Fitting a nanobody to an ArsR-family regulator

The target is an ArsR-family transcriptional regulator from Desulfovibrio vulgaris, and the binder is a nanobody of 119 residues. Every structure and binding outcome here is a computed prediction, with no assay behind it.

Target sequence: MDTTTQHIEKQAQLFKALGHPSRLRMVHFLKGGARCVCELQELIGSDMSTVSRHLSVLKNAKIVKDEKKGTNVYYSLALPCLSAFLECTYDTPFRRKCCVESMGIANGNQEVEG

Starting nanobody: EVQLVESGGGLVQPGGSLRLSCAASGFDFEYYSMSWVRQAPGKGLEWVSYIRFSGKTTNYADSVKGRFTISRDNSKNTLYLQMNSLRAEDTASYYCARISSYDGKVTVWGQGTLVTVSS

This is the structural model for those sequences.
Amino acid sequence: MDTTTQHIEKQAQLFKALGHPSRLRMVHFLKGGARCVCELQELIGSDMSTVSRHLSVLKNAKIVKDEKKGTNVYYSLALPCLSAFLECTYDTPFRRKCCVESMGIANGNQEVEG
Amino acid sequence: EVQLVESGGGLVQPGGSLRLSCAASGFDFEYYSMSWVRQAPGKGLEWVSYIRFSGKTTNYADSVKGRFTISRDNSKNTLYLQMNSLRAEDTASYYCARISSYDGKVTVWGQGTLVTVSS
């Protein structure tokens, strides 16, 4: 199996891990910084076993990482650039900026970022 | 841009009430826990109250417990502080603050609104 096929399979696994509304909500929530498991459960509104399963899927896909701090476990994004990519998939003005930059145009439009 | 803008401060008599508002913009307000922090003239910062991003959990400093109520309306991107039974020692600039859950630090400050409790 060649290197290109291995990369495609790893990418597919990443997108399968993101292919759930609860996991996407968790990823967006985590762009604001590390969150404890209790906050992630509160966000989703599911029992702890369901939340833990979603976090395992994201962790196994290397989308999130965990850290024990005192008696709490915190999750954070392991792929911080992922949030910008996901925002490109929205039907918003940011989506237009992402498409312009991906075309390699050095002097794109003069719209203000931020 | 990320902004927090307080309003509702003013002059009030002891025993009176005020309601402070904090309008948030430029970020997903519903994902962030928030606090009120105050600074009396010539003194350091004193934490007043905290509310979780969902609004389900609140905490208060002992000095204001039972008199102040923190609340939020995530549909309006607004944080509130209802202050009842005001005392002269509540005189301070009141700041709206966005809180990091990881380290408890303030990540964004408002400009502050002055509350003066005086007869």

Residues are numbered sequentially along each chain, with no antibody numbering scheme.

The starting design meets the target with all three CDR loops. In CDR1, D28 forms a salt bridge with target K31, and Y32 lies against target G32. Binder Y31 rests on the target's helical H28, F29 and L43, while its backbone hydrogen bonds to target R35.

CDR2 gathers around the target's E42, which takes a salt bridge from R52, a hydrogen bond from S54 and packing from K56. Binder F53 sits against target F29, E39, E42 and L43. In CDR3, S101 hydrogen bonds to target E39 and the backbone of target A34. Binder Y102 covers A34 and the target's strand residues E67, K69 and Y74, hydrogen bonding to E67 and, through backbone, to K69.

Each variant is built on the best design so far, called the parent, and compared with it. All swaps are in the nanobody.

1. Computationally, the variant carrying K56S and V106A binds comparably to the parent. In CDR2, the lysine's packing against target E42 gives way to a serine hydrogen bond with the same glutamate, plausibly an even trade. Position 106, in CDR3, has no lasting contact with the target as valine or alanine. Neither swap is kept.

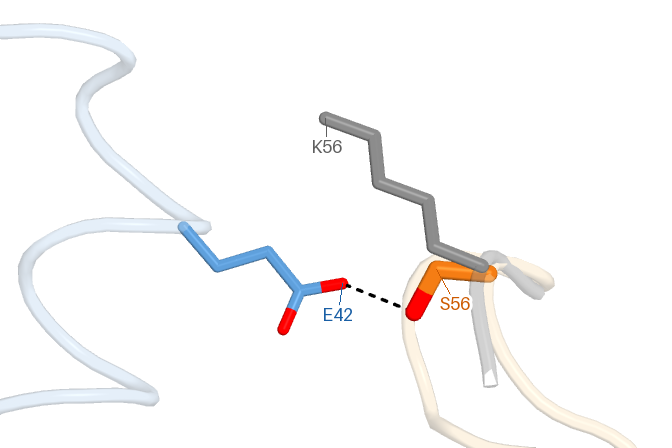
K56S beside target E42, with the old side chain in gray, the new one in orange and the target in blue. Only one of the repeated predictions is pictured each time, with dashes for its possible hydrogen bonds; some don't hold up in repeat predictions, and the text doesn't count them.

2. For K56H with Y102I, the predicted change in binding is a large decrease. The variant has no reliable pose, so its new contacts are unknown. Isoleucine keeps some of the greasy bulk of Y102, but has no flat ring to lay across the target's strands and no hydroxyl to offer target E67. That seems the likelier cause, since position 56 has already accepted serine, though the histidine may contribute. The parent stays.

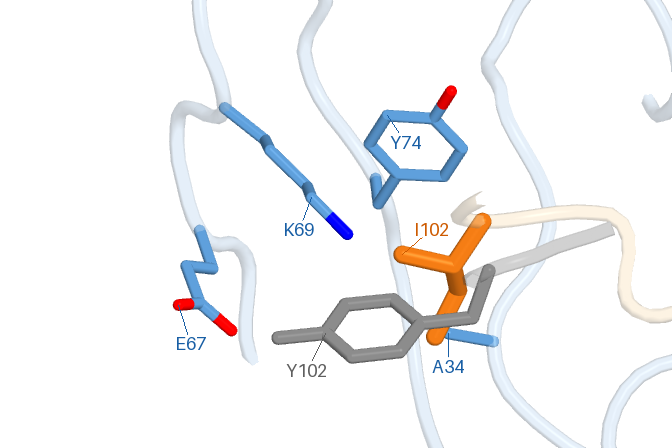
Y102I with target A34, E67, K69 and Y74.

3. The S33R and Y102K variant is expected to bind far more weakly than the parent. Binder S33, in CDR1, only grazes target E39. Arginine there and lysine at 102 might seem good partners for the target's E39 and E67, but no dependable pose emerges. Lysine gives up the aromatic ring and could bring its charge close to target K69, while arginine may be too long for its spot. Both are discarded.

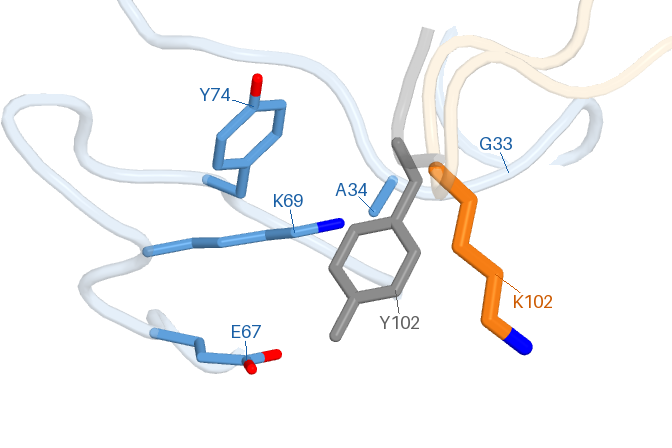
Y102K laid onto the parent's pose, with target G33, A34, E67, K69 and Y74.

4. With Y31W and F53H, the binding outlook is strongly negative in the model. The original rings share a hydrophobic patch on the target, both touching its F29 and L43. Tryptophan is bulkier than tyrosine, and histidine is smaller and more polar than phenylalanine. The variant cannot be placed with confidence, which suggests that aromatic character alone is not enough here. Either swap could be responsible, and neither is kept.

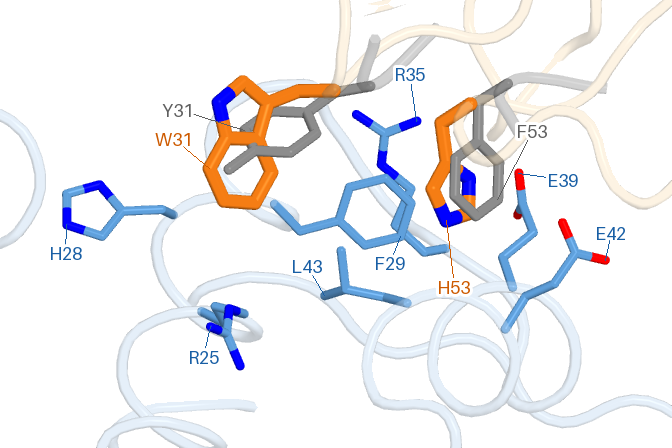
Y31W and F53H near target H28, F29, R35, E39, E42 and L43.

5. Let's talk about S101Y and D103H. Together they are predicted to hurt binding badly. In the parent, little S101 hydrogen bonds to target E39 and the A34 backbone, while D103 just brushes target K69. A tyrosine may not fit where the serine tucks in, though without a trustworthy pose that is a guess, and the histidine could share the blame. The parent is unchanged.

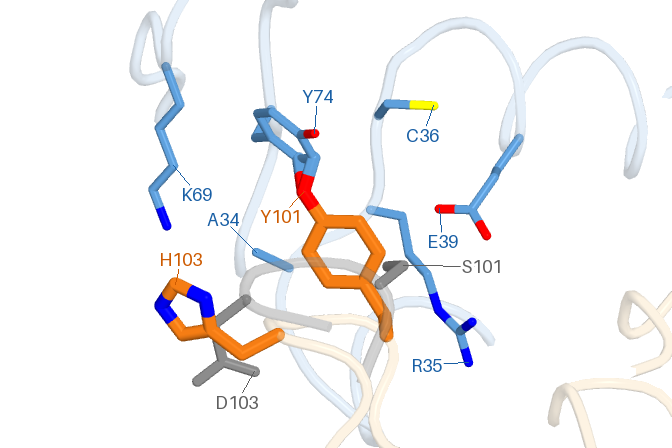
S101Y and D103H with target A34, R35, E39, K69 and Y74.

6. What is modeled next is Y31D with S54R, and the pair appears to impair binding severely. Aspartate puts a short, charged side chain where a ring lay on target H28, F29 and L43. Arginine could in principle pair with target E42, but it is much longer than the serine that bonds to and packs against that residue. No convincing pose is found, so lost packing and crowding both remain possible. The swaps are dropped.

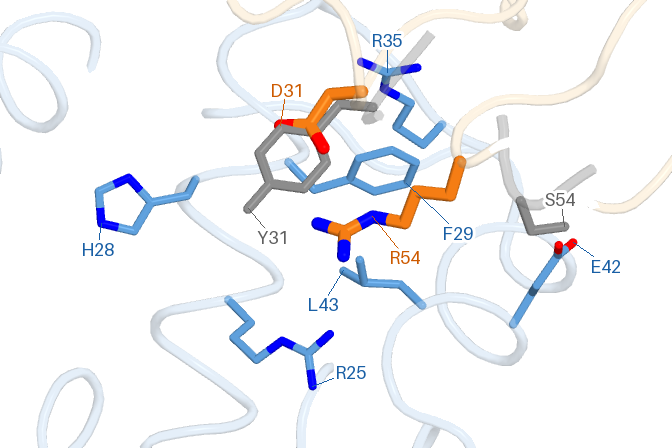
Y31D and S54R near target H28, F29, R35, E42 and L43.

7. In the calculations, a binder carrying Y31A and S54N compares very unfavorably with the parent, and again its pose is uncertain. These swaps add no charge, so charge is unlikely to be the whole story at these positions. Alanine could still make the backbone bond to target R35, but it removes the ring from the helical patch. Asparagine can hydrogen bond, though perhaps not to target E42 with serine's geometry. Neither carries forward.

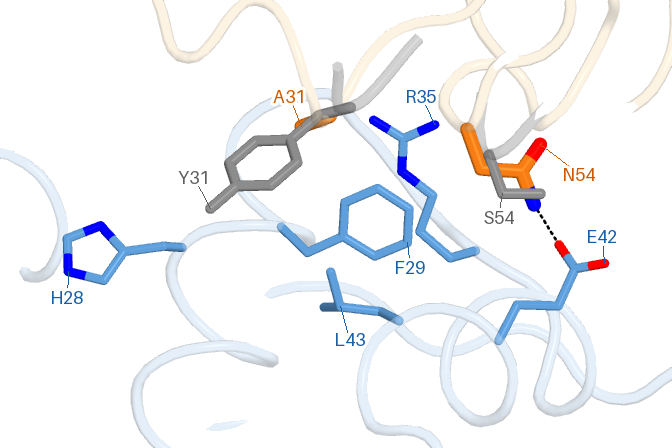
Y31A and S54N with target H28, F29, R35, E42 and L43.

8. For R52S with K56S, the computed change in binding is a decrease, plain but milder than the preceding losses. The swaps remove the arginine's salt bridge and the lysine's packing at target E42, and the variant has no well-defined pose. K56S was tolerated in the first variant, so suspicion falls on R52S or on the combination. Serine at 52 may be too short to reach the glutamate. The parent stands.

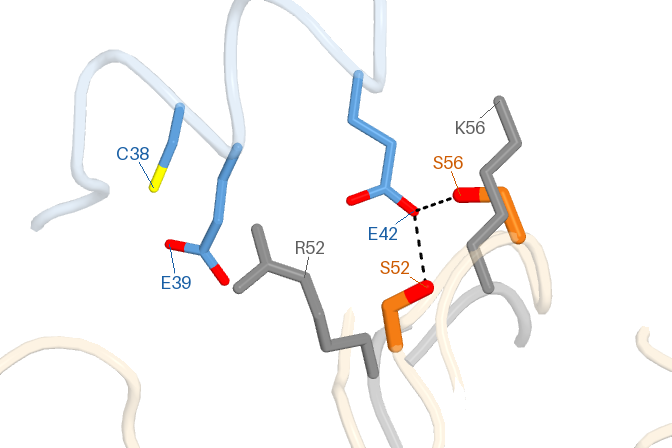
R52S and K56S beside target C38, E39 and E42.

9. The F53L and Y102D variant is expected to bind much more weakly than the parent. Leucine stays hydrophobic but lacks the broad face that F53 presents to target F29, E39, E42 and L43. Aspartate at 102 gives up another ring and could set a negative charge beside target E67. The pose is unreliable and the two effects cannot be separated. Both swaps are left behind.

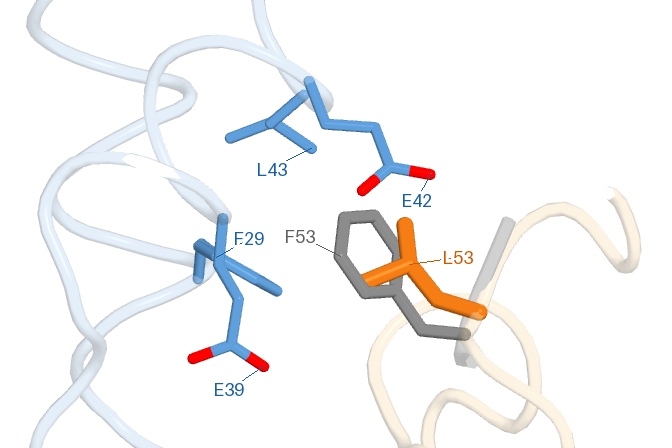
F53L laid onto the parent's pose, with target F29, E39, E42 and L43.

10. For Y32F with D103T, the predicted binding outlook is positive. Phenylalanine lies against target G32 as the tyrosine did, suggesting that the ring is all this contact needs. Threonine, like the aspartate before it, only skims target K69. The swaps shed a hydroxyl and a charge, but the contacts are unchanged and do not explain the gain. This variant becomes the parent.

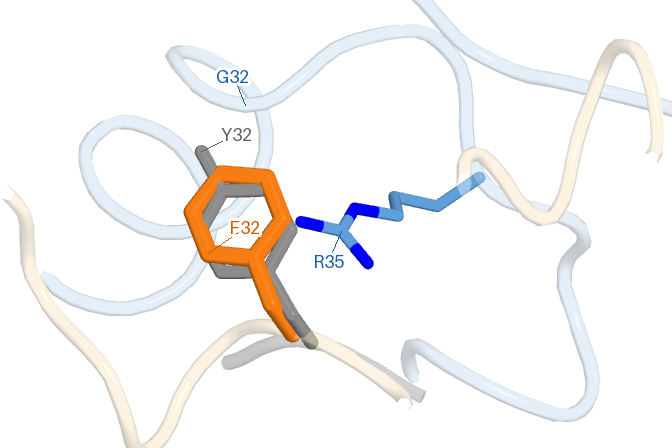
Y32F with target G32 and R35.

11. Now take Y31Q and Y102R. They are predicted to hurt binding greatly, and leave no credible pose. Glutamine and arginine can both hydrogen bond, but their flexible chains replace rings on two separate surfaces of the target, the helical patch around F29 and the strand patch around Y74. The result fits the earlier hints that these surfaces favor tyrosine's shape. The parent keeps both tyrosines.

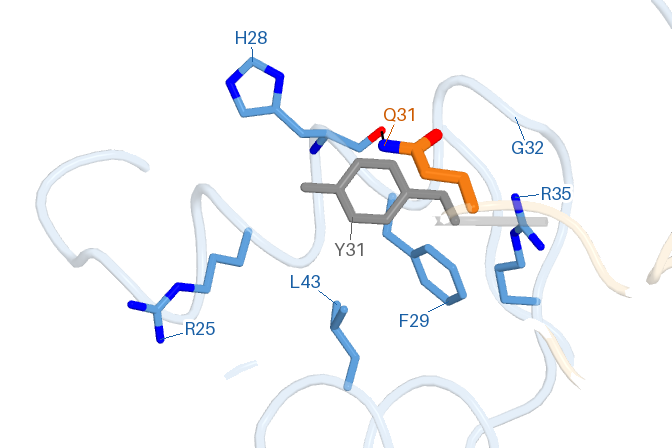
Y31Q with target R25, H28, F29, G32, R35 and L43.

12. The model here carries R52N and S100D, which together appear to enhance binding. The arginine's salt bridge to target E42 becomes a hydrogen bond from asparagine, so a positive charge at 52 is evidently optional. Asparagine may offer the reach that serine lacked, with less flexibility than arginine. Position 100, in CDR3, makes no persistent contact before or after, though its new charge could act at a distance. Neither swap can be credited alone, and both pass into the new parent.

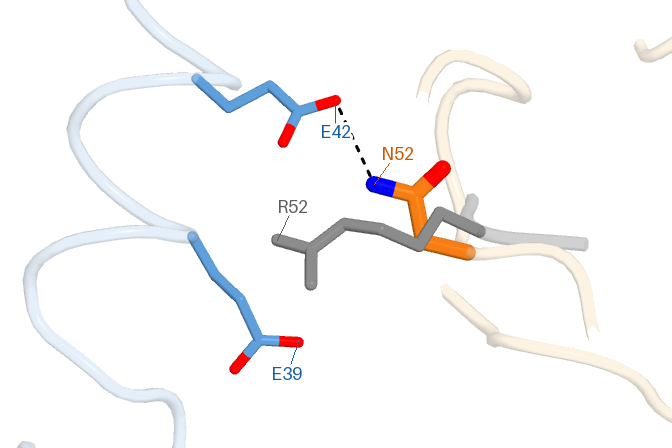
R52N beside target E39 and E42.

13. Computationally, the variant with Y31M and S54Y binds far less well than the parent. Binder Y31 now rests on target H28 and F29, and methionine offers them a hydrophobic chain but no ring. Tyrosine at 54 keeps a hydroxyl, but holds it much farther out than the serine that bonds to target E42. With no secure pose, either mismatch could be the cause. Both swaps are set aside.

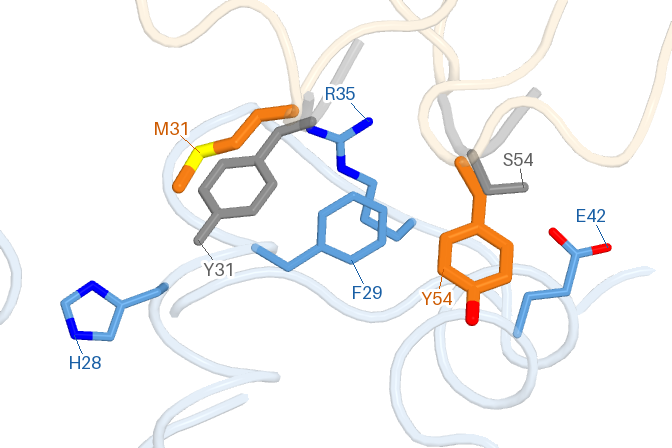
Y31M and S54Y with target H28, F29, R35 and E42.

14. For F53K with T103W, predicted binding shows a steep decrease, and the pose is again in doubt. Lysine might seem suited to the target's E39 and E42, but F53 also lies on target F29 and L43, where a charge would be costly to bury. Tryptophan meanwhile adds considerable bulk at a position that hardly reaches target K69. The parent carries on without them.

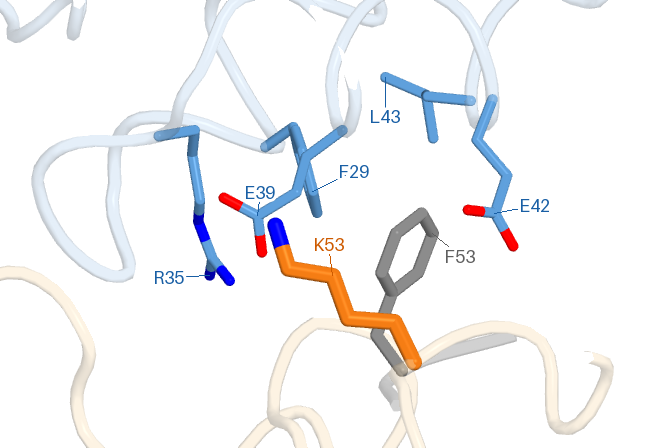
F53K laid onto the parent's pose, with target F29, R35, E39, E42 and L43.

15. The S33H and S54T variant is predicted to bind more strongly than the parent. Binder S33 has no stable contact at this stage, whereas histidine both hydrogen bonds to target E39 and packs against it. Threonine preserves the serine's bond and packing at target E42, adding only a methyl group. Elsewhere, binder S101 gains a hydrogen bond to target R35, and binder K56 stops packing against E42. The histidine's new contacts are a tempting explanation, but the swaps arrive together. This is the new parent.

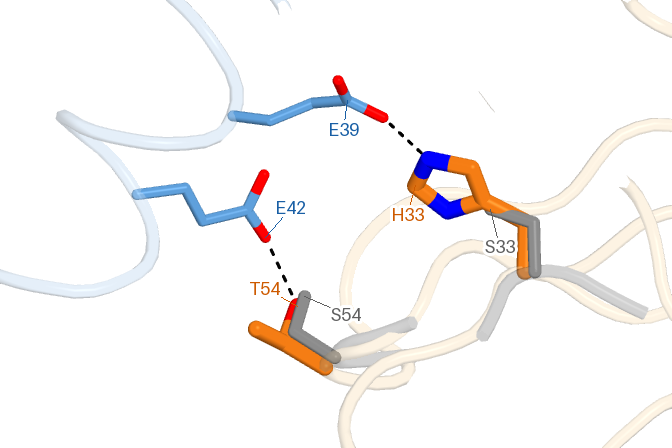
S33H and S54T with target E39 and E42.

16. With D28E and D100F, the modeled binding outlook is strongly negative. Binder D28 by now only brushes target K31, and the longer glutamate restores the salt bridge. D100 scarcely meets target G32, while phenylalanine lies on target G32, G33 and R35 and makes a backbone hydrogen bond to R35. But binder F32 loses its packing on G32, S101 loses its bond to R35, and Y102 no longer packs against target E67. The new ring may be displacing its neighbors, so that local gains come at a wider cost. Neither swap is kept.

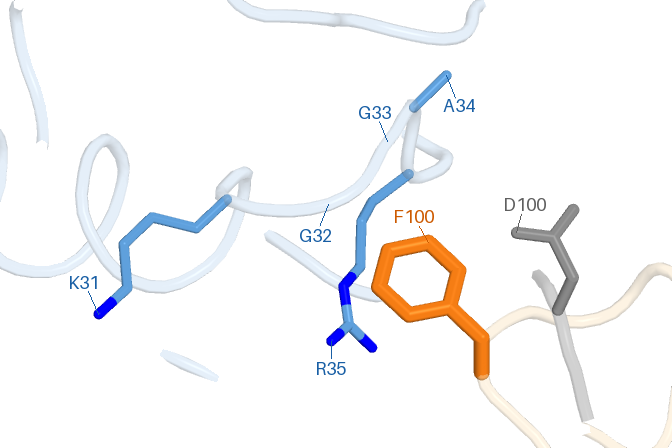
D100F with target K31, G32, G33, A34 and R35.

The best design overall is variant 15, which carries Y32F, S33H, R52N, S54T, S100D and D103T. It is predicted to bind far better than the starting design, and its interface is modeled with confidence.

Final nanobody: EVQLVESGGGLVQPGGSLRLSCAASGFDFEYFHMSWVRQAPGKGLEWVSYINFTGKTTNYADSVKGRFTISRDNSKNTLYLQMNSLRAEDTASYYCARIDSYTGKVTVWGQGTLVTVSS

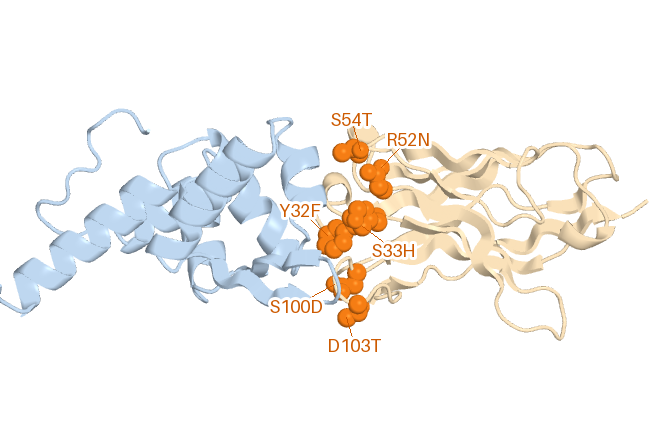
The whole final complex, with the target in pale blue, the binder in pale orange and the side chains that differ from the start as orange spheres.

So what does this target want? The predictions favor an interface carried by three aromatic residues of the binder: Y31 on target H28 and F29, F53 on target F29, E39, E42 and L43, and Y102 across target A34, E67, K69 and Y74. Every variant that replaces one of them fares far worse in the model, although each also carries a second swap. Binder F32 adds a plain ring against target G32.

Around those rings, the predictions favor compact hydrogen-bonding side chains for the target's glutamates: H33 and S101 for E39, and N52 with serine or threonine at 54 for E42. Binder position 56 accepts lysine or serine, and 106 accepts valine or alanine. Aspartate at 100 and threonine at 103 belong to the best design despite making little contact.

The modeled outcomes argue against trading rings for charges, even next to an oppositely charged target residue, and against large side chains at binder positions 54, 100, 101 and 103. They also warn against judging a swap by its own new contacts without checking what its neighbors lose.